# Designing a nanobody against a Bacteroidota thioesterase family protein

The target is a thioesterase family protein from Bacteroidota. The site combines a helix near its C-terminus with neighbouring loops and a strand.

Target sequence: MQRNRIQFTKPFQFEMQIPVRISDINYGGHVGNDSILSILHECRLNWLKQWNYTEMNAAGVGLIMADSAIQYRAEAFHGDILRAQLYVDEIGPMMFNIFYKLSAMRDAQPIDIVYARTCMVCFDYQQRTKTEIPVQLLEKLTK

Starting nanobody: DVQLQASGGGSVQAGGSLRLSCVASQNRTTLKLVGWYRQVPGSQRERVALIFKDLRLYAGSVEGRFTISRDNAKNSIYLQMNNLKPEDSAVYYCRADNDDDYWGQGTQVTVSS

Co-folded model of the target and the binder:
């Protein structure tokens, strides 16, 4: 039976480096699964920051994560510097998906750590409802 | 300045089809974002369909029934509306955004049961 796999079909449009911190490490001595979501979140926030956006205000709307999928490829350890890359795809009228790759360099070799996808929904905090993606945000999502 | 002229509205029975057209008055202006919106009296204008770059986005209520298209040579935008329902009755407005936001004056669509 074939598993659903995250496949990257577009060039990454943003990247940054995120050092693994000791607080990311679980009892087993590697980056914990809950820490991966926090690392993806850090990447997403910095991606928005390049336009002075936040998740509370991206072109006038909020962004809420409706779901996520994470594929663990290899373990990461304290001392790693993760290359976090993302791109946007699968854009609907009120939501879009972000695709992420986390990788590390070990002995001058790139190692894939995580493939991930998060579904982001545009939200109007005043009316507390989902809302359409604003045109200004669409311009950024489709760079 | 861009002036948009919408046309193609009318009355039709449920299950019927209409095709709306919107022509820009100045053919030299490149239309970056184009779309169709609709408004029922007493309600806010709602986005129906949008073309932005490669994307065609539809409201959930019209997905699979309406098709937005454009002809860049004629600076024209179209909305093919199939399987029309009484709930689709509204004034339909075309929109274009090319540094400034432009709206057509609207065309009435009335769908009777």
């Amino acid at each position: 039976m074939q598993r659903n796999r995250i496949q990257f079909t577009k060039p990454f449009q943003f990247e940054m480096q995120i050092p693994v911190r000791i607080s990311d490490i679980n009892y087993g001595g590697h980056v914990g699964n809950d820490s991966i979501l926090s690392i993806l979140h850090e990447c997403r926030l910095n991606w928005l920051k390049q336009w002075n956006y936040t998740e509370m205000n991206a072109a006038g709307v909020g962004l809420i994560m409706a779901d996520s999928a994470i594929q663990y490829r290899a373990e990461a350890f304290h001392g790693d510097i993760l290359r976090a890359q993302l791109y946007v795809d699968e854009i609907g009228p009120m939501m879009f998906n972000i695709f992420y790759k986390l990788s590390a360099m070990r002995d001058a070799q790139p190692i894939d750590i995580v493939y991930a996808r998060t579904c982001m929904v545009c939200f109007d905090y005043q009316q507390r409802t989902k809302t359409e993606i604003p045109v200004q945000l669409l311009e950024k999502l489709t760079k | 300045d861009v002036q948009l002229q919408a046309s193609g509205g009318g009355s039709v029975q449920a299950g019927g089809s209409l095709r709306l057209s919107c022509v820009a008055s100045q053919n030299r202006t490149t239309l970056k974002l184009v779309g169709w919106y609709r408004q029922v009296p007493g309600s806010q204008r709602e986005r129906v369909a949008l073309i932005f770059k490669d994307l065609r986005l539809y409201a959930g209520s019209v997905e699979g029934r309406f098709t937005i298209s454009r002809d860049n040579a004629k600076n024209s935008i179209y909305l093919q509306m199939n399987n029309l329902k009484p709930e689709d009755s509204a004034v339909y407005y075309c929109r274009a955004d090319n540094d400034d936001d432009y709206w057509g004056q609207g065309t009435q669509v009335t769908v009777s049961s």

Numbering runs sequentially along each chain, not by an antibody scheme. The target's helix presents Val135, Gln136, Leu138, Glu139 and Thr142, with Ile91, Gly92, Pro93, Glu132 and Ile133 nearby.

None of these binders has been made or tested; all structures and outcomes are computed. Each mutant changes the baseline, the best nanobody so far.

## Leu33Tyr

Problem: Leu33, in CDR1, rests against target Val135. Can I order Leu33Tyr without risking binding?

Solution: Yes, predicted binding improves, and this becomes the baseline. Tyr33 keeps the contact, and binder Phe52 now reaches Val135 too, probably covering that hydrophobic side chain better.

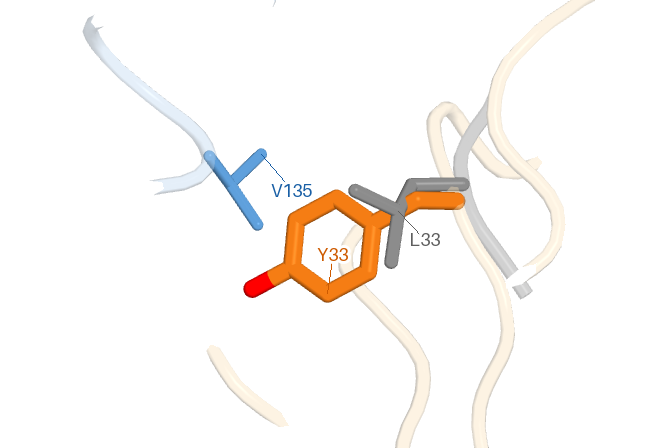
Leu33Tyr, with the old side chain gray, the new one orange and target Val135 blue. Here and below, any dashes link polar atoms that lie close in one sampled model; the discussion ignores those that don't recur across predictions.

## Leu57Val

Problem: Leu57, in CDR2, lies against target Gly92, Pro93 and Leu138. Should I prioritize Leu57Val?

Solution: No, predicted binding falls sharply, with no reliable placement of the nanobody. Valine may be too short to span this patch.

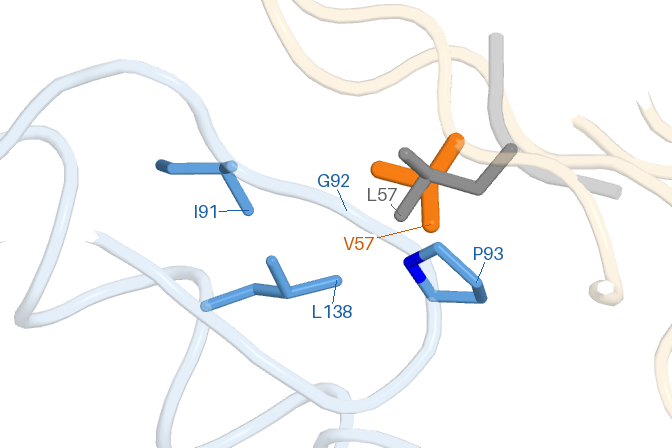
Leu57Val beside target Gly92, Pro93 and Leu138.

## Tyr33Lys, Leu50Gln, Lys53Thr and Leu55Ile

Problem: Tyr33 touches target Val135. In CDR2, Leu50 grazes target Val135 and Leu138, Lys53 hydrogen-bonds to target Thr142, and Leu55 meets target Ile91. Would these changes be worth keeping?

Solution: No, modelled binding is far worse, and no convincing complex emerges. Polar groups facing hydrophobic surface may contribute, but no single change can be blamed.

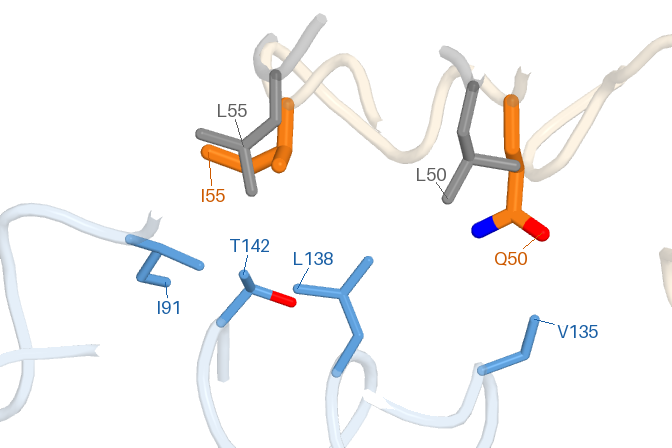
Leu55Ile and Leu50Gln with target Ile91, Val135 and Leu138.

## Asp97Tyr

Problem: Asp97, in CDR3, sits near target Glu139, another negative charge. Can I safely order Asp97Tyr?

Solution: No, binding is expected to drop. Tyr97 reaches target Val135, but binder Phe52 loses that contact and Leu57 loses target Leu138. In this baseline, those losses seem to outweigh relieving the repulsion.

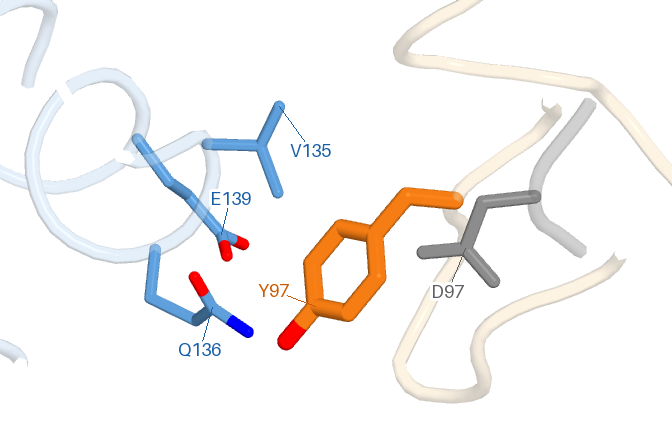
Asp97Tyr near target Val135, Gln136 and Glu139.

## Tyr33His

Problem: Tyr33 leans on target Val135. Does Tyr33His deserve priority?

Solution: Not particularly; predicted binding is about the same, so the baseline stays. Histidine's ring keeps the contact, which may suffice even though binder Lys32 loses its salt bridge to target Glu139.

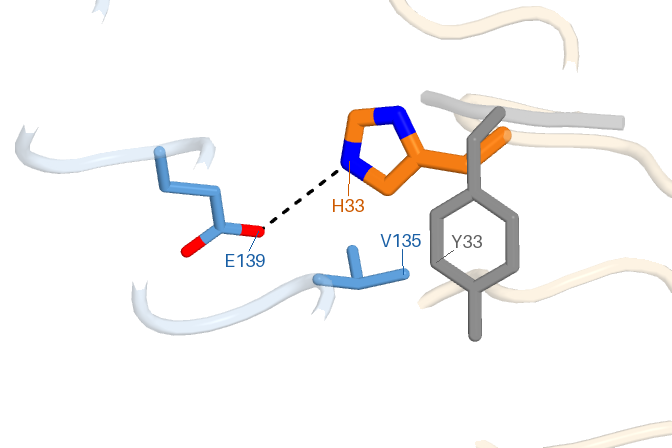
Tyr33His with target Val135 and Glu139.

## Lys32Arg, Tyr33Trp, Phe52Tyr and Lys53Tyr

Problem: In CDR1, Lys32 pairs with target Glu139 and Tyr33 touches target Val135. In CDR2, Phe52 covers target Val135, Leu138, Glu139 and Thr142, while Lys53 hydrogen-bonds to that threonine. Is this set worth adopting?

Solution: No, computed binding declines steeply, leaving the nanobody's position uncertain. The larger side chains may together crowd the helix.

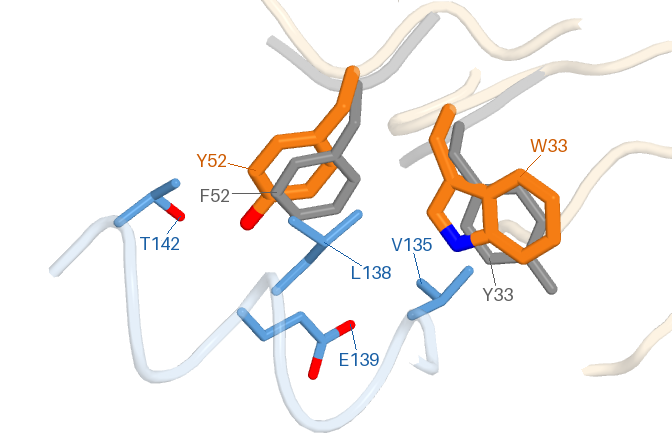
Phe52Tyr and Tyr33Trp overlaid on the baseline pose, with target Val135, Leu138, Glu139 and Thr142.

## Leu55Trp

Problem: Leu55 contacts target Ile91. Can I order Leu55Trp without worry?

Solution: No, a large loss of binding is predicted, without a dependable bound arrangement. Tryptophan is hydrophobic too, but perhaps too bulky here.

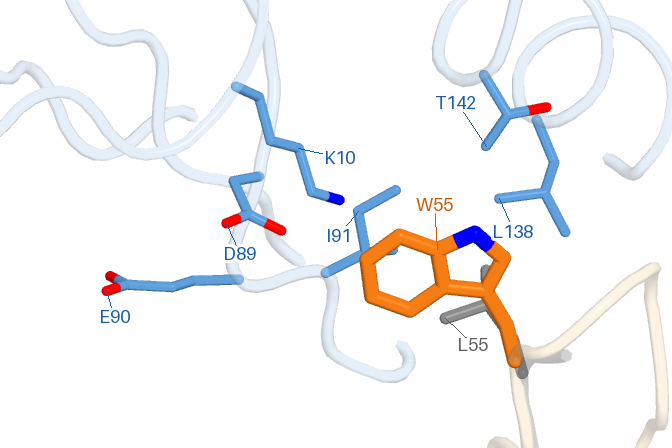
Leu55Trp among target Asp89, Glu90, Ile91 and Leu138.

## Tyr33Arg

Problem: Tyr33 sits against target Val135. Should I prioritize Tyr33Arg?

Solution: No, predicted binding is far weaker. Arg33 keeps that contact, forms a salt bridge with target Glu132 and hydrogen-bonds to the backbone of target Ile133. However, the nanobody shifts. Despite further new contacts, its Arg47 loses that same backbone bond, Phe52 leaves target Val135, and Leu57 leaves target Leu138. The new polar contacts may pull it out of a better fit.

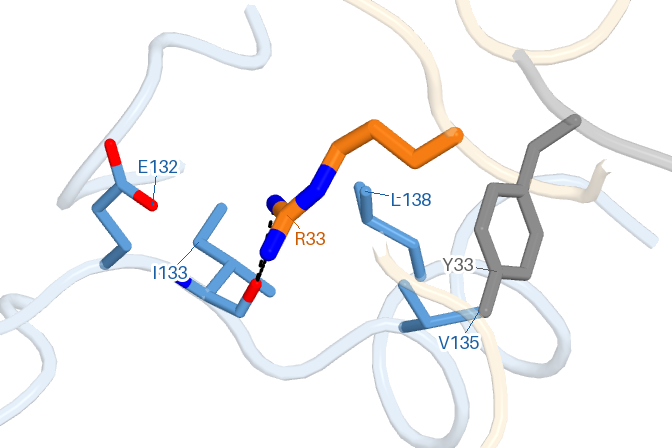
Tyr33Arg with target Glu132, Ile133, Val135 and Leu138.

## Phe52Arg, Leu55Val, Leu57Val and Tyr58Arg

Problem: Phe52 covers the target helix, Leu55 meets target Ile91, and Leu57 spans target Gly92, Pro93 and Leu138. Tyr58 just brushes that proline. Would these CDR2 changes be worth keeping?

Solution: No, modelled binding drops heavily, and no trustworthy placement appears. Shortening the leucines while swapping rings for charges probably strips away hydrophobic packing.

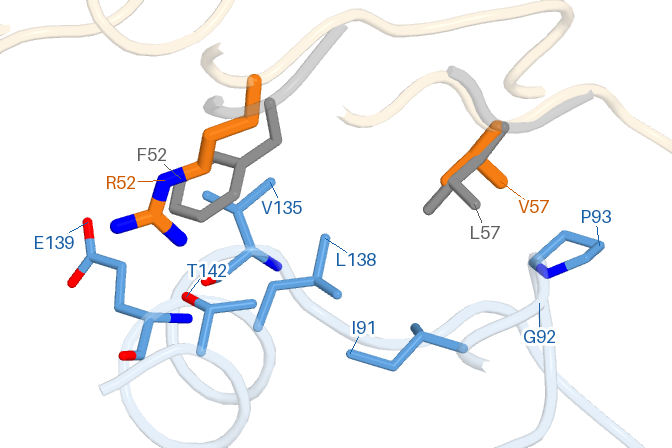
Phe52Arg and Leu57Val overlaid on the baseline pose, with target Pro93, Val135, Leu138 and Glu139.

## Phe52Ser

Problem: Phe52 touches target Val135, Leu138, Glu139 and Thr142. Is Phe52Ser safe to order?

Solution: No, binding is predicted to fall greatly. Ser52 makes no lasting contact, Lys32 loses its salt bridge, and Lys53 loses a hydrogen bond to target Thr142. Binder Tyr33 gains contacts with target Leu138 and Glu139, apparently too little to offset a small polar residue at 52.

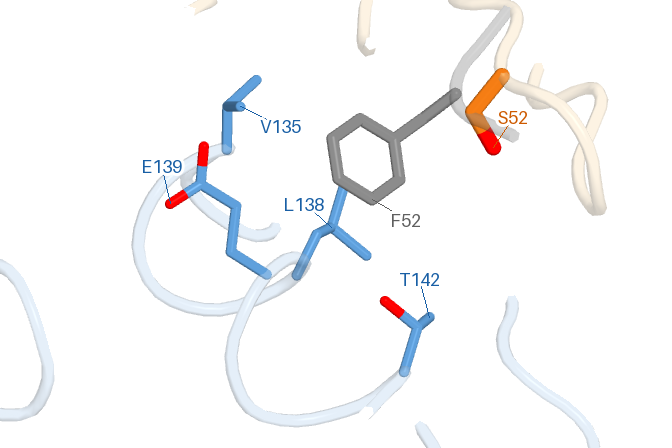
Phe52Ser facing target Val135, Leu138, Glu139 and Thr142.

## Tyr33Ile, Phe52Ala, Leu55Ile and Arg56Tyr

Problem: Tyr33 touches target Val135, Phe52 covers the helix, and Leu55 meets target Ile91. Arg56, in CDR2, has no stable partner on the target. Should I prioritize this mutant?

Solution: Yes, predicted binding rises, and all four changes enter the baseline. Ile33 spans target Val135, Leu138 and Glu139, Ala52 touches target Leu138, and Ile55 retains target Ile91. Tyr56 remains unengaged. Binder Arg95 and Asp97 now reach target Val135, although Lys53 loses a hydrogen bond.

Ile33 may take over space that Phe52 vacates, letting CDR3 approach, but the credit belongs to the combination.

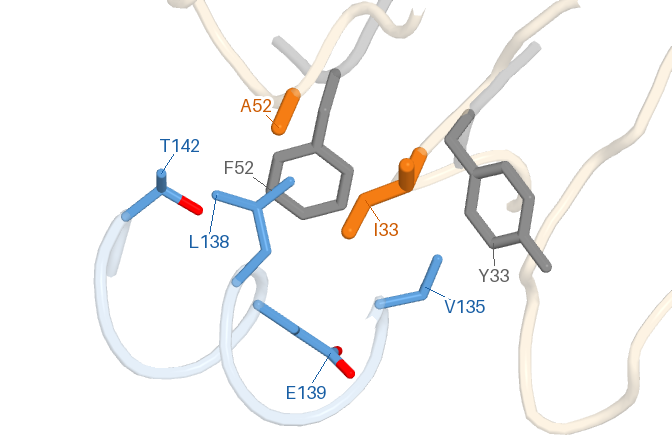
Phe52Ala and Tyr33Ile with target Val135, Leu138, Glu139 and Thr142.

## Asp97Glu

Problem: Asp97 now touches target Val135. Is Asp97Glu worth adopting?

Solution: Not especially; computed binding barely changes, and the baseline stands. Glu97 keeps the contact and binder Lys32 settles against target Glu139. Glu97's negative charge also lies near that glutamate, possibly cancelling any gain.

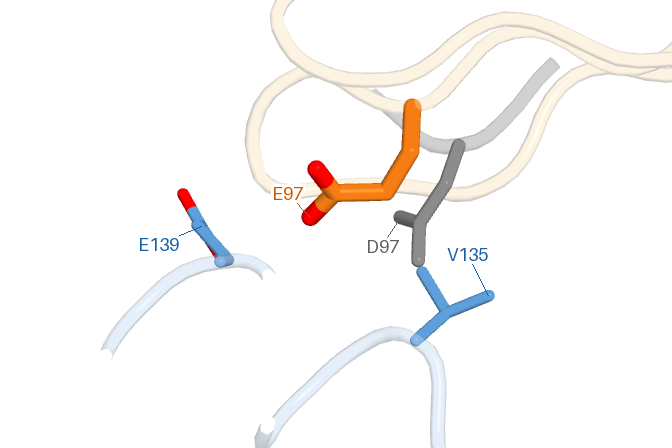
Asp97Glu beside target Val135 and Glu139.

## Ile55Pro

Problem: Ile55 rests on target Ile91. Can I order Ile55Pro without losing binding?

Solution: No, predicted binding drops sharply. Pro55 touches target Ile91 and Thr142, while Leu57 loses target Pro93. These contacts hardly explain so large a loss; proline may distort the CDR2 backbone.

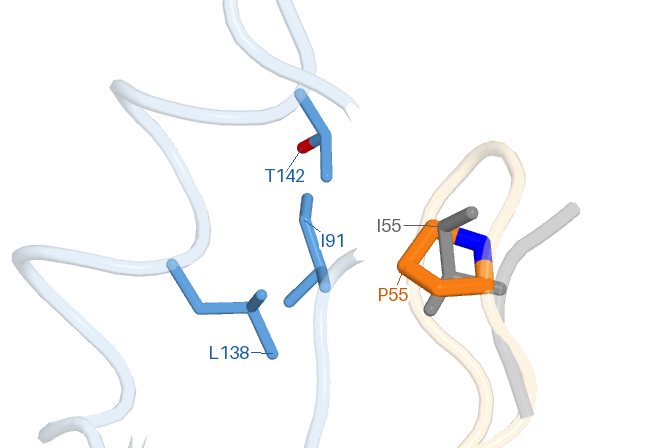
Ile55Pro with target Ile91, Leu138 and Thr142.

## Ala52Leu, Ile55Asn, Leu57Pro and Arg95Lys

Problem: Ala52 touches target Leu138, Ile55 meets target Ile91, and Leu57 spans target Gly92, Pro93 and Leu138. Arg95, in CDR3, contacts target Val135. Does this mutant deserve priority?

Solution: No, expected binding is far lower. Leu52 reaches target Leu138 and Glu139, but the other changed residues disengage. The nanobody shifts, bringing its Tyr56 and Tyr58 onto the target. Lost hydrophobic packing at 55 and 57 is one plausible cause.

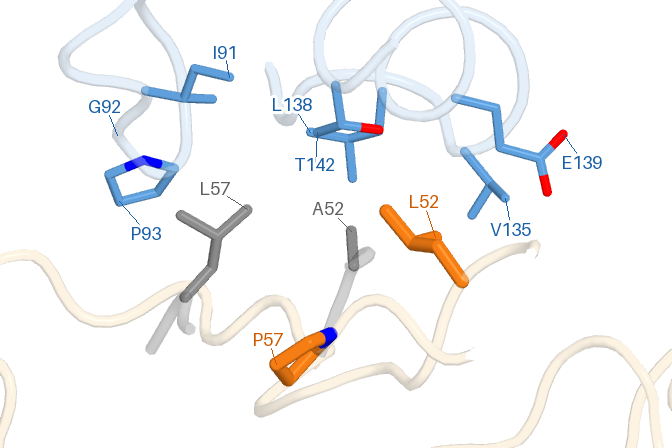
Ala52Leu and Leu57Pro with target Gly92, Pro93, Leu138 and Glu139.

## Asp97Tyr alongside Ile33 and Ala52

Problem: Asp97 contacts target Val135 in the current baseline. Would Asp97Tyr be worth keeping here?

Solution: Yes, predicted binding improves, and the change is kept. Tyr97 lies across target Val135, Gln136 and Glu139, and binder Lys32 also packs against that glutamate. The same change was unfavorable earlier, so the remodelled neighbourhood probably lets the ring fit along the helix.

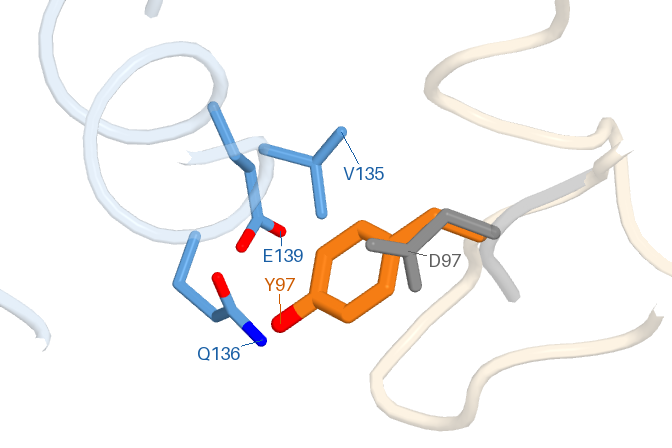
Asp97Tyr with target Val135, Gln136 and Glu139.

## The resulting nanobody

This last mutant is the best overall, with far better predicted binding than the start and a confidently modelled interface. It carries Leu33Ile, Phe52Ala, Leu55Ile, Arg56Tyr and Asp97Tyr.

Final sequence: DVQLQASGGGSVQAGGSLRLSCVASQNRTTLKIVGWYRQVPGSQRERVALIAKDIYLYAGSVEGRFTISRDNAKNSIYLQMNNLKPEDSAVYYCRAYNDDDYWGQGTQVTVSS

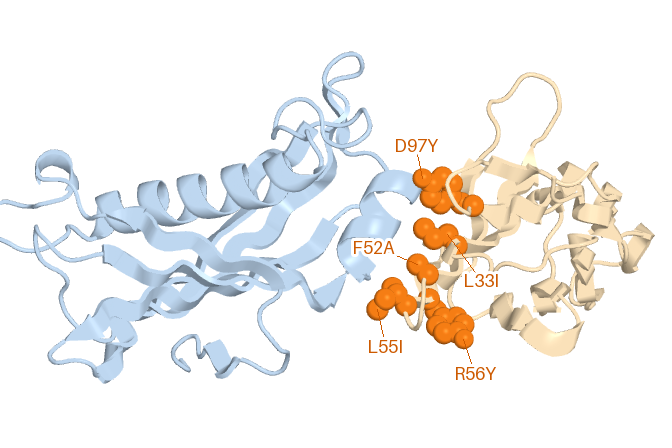
The final complex, with the target pale blue, the binder pale orange and side chains that differ from the start as orange spheres.

## What this target wants

The predictions favor hydrophobic coverage of target Val135 and Leu138. Binder Ile33 and Ala52 provide it together, joined by Arg95 and, in this setting, a tyrosine ring at 97. They also favor leucine at 57, linking target Leu138 to Gly92 and Pro93. Leucine or isoleucine suits position 55, although its contact with target Ile91 is not evident in the final model.

Around this core, the favored designs keep positive side chains. Lys32 pairs with target Glu139, Lys53 meets target Thr142, and framework Arg47 engages target Glu132 and the Ile133 backbone. None is changed alone, so their individual importance is uncertain.

The predictions argue against arginine at 33, serine at 52, tryptophan or proline at 55, and valine at 57, at least in the baselines tried. They favor preserving the overall fit over adding a salt bridge, and revisiting a rejected change once its neighbours differ.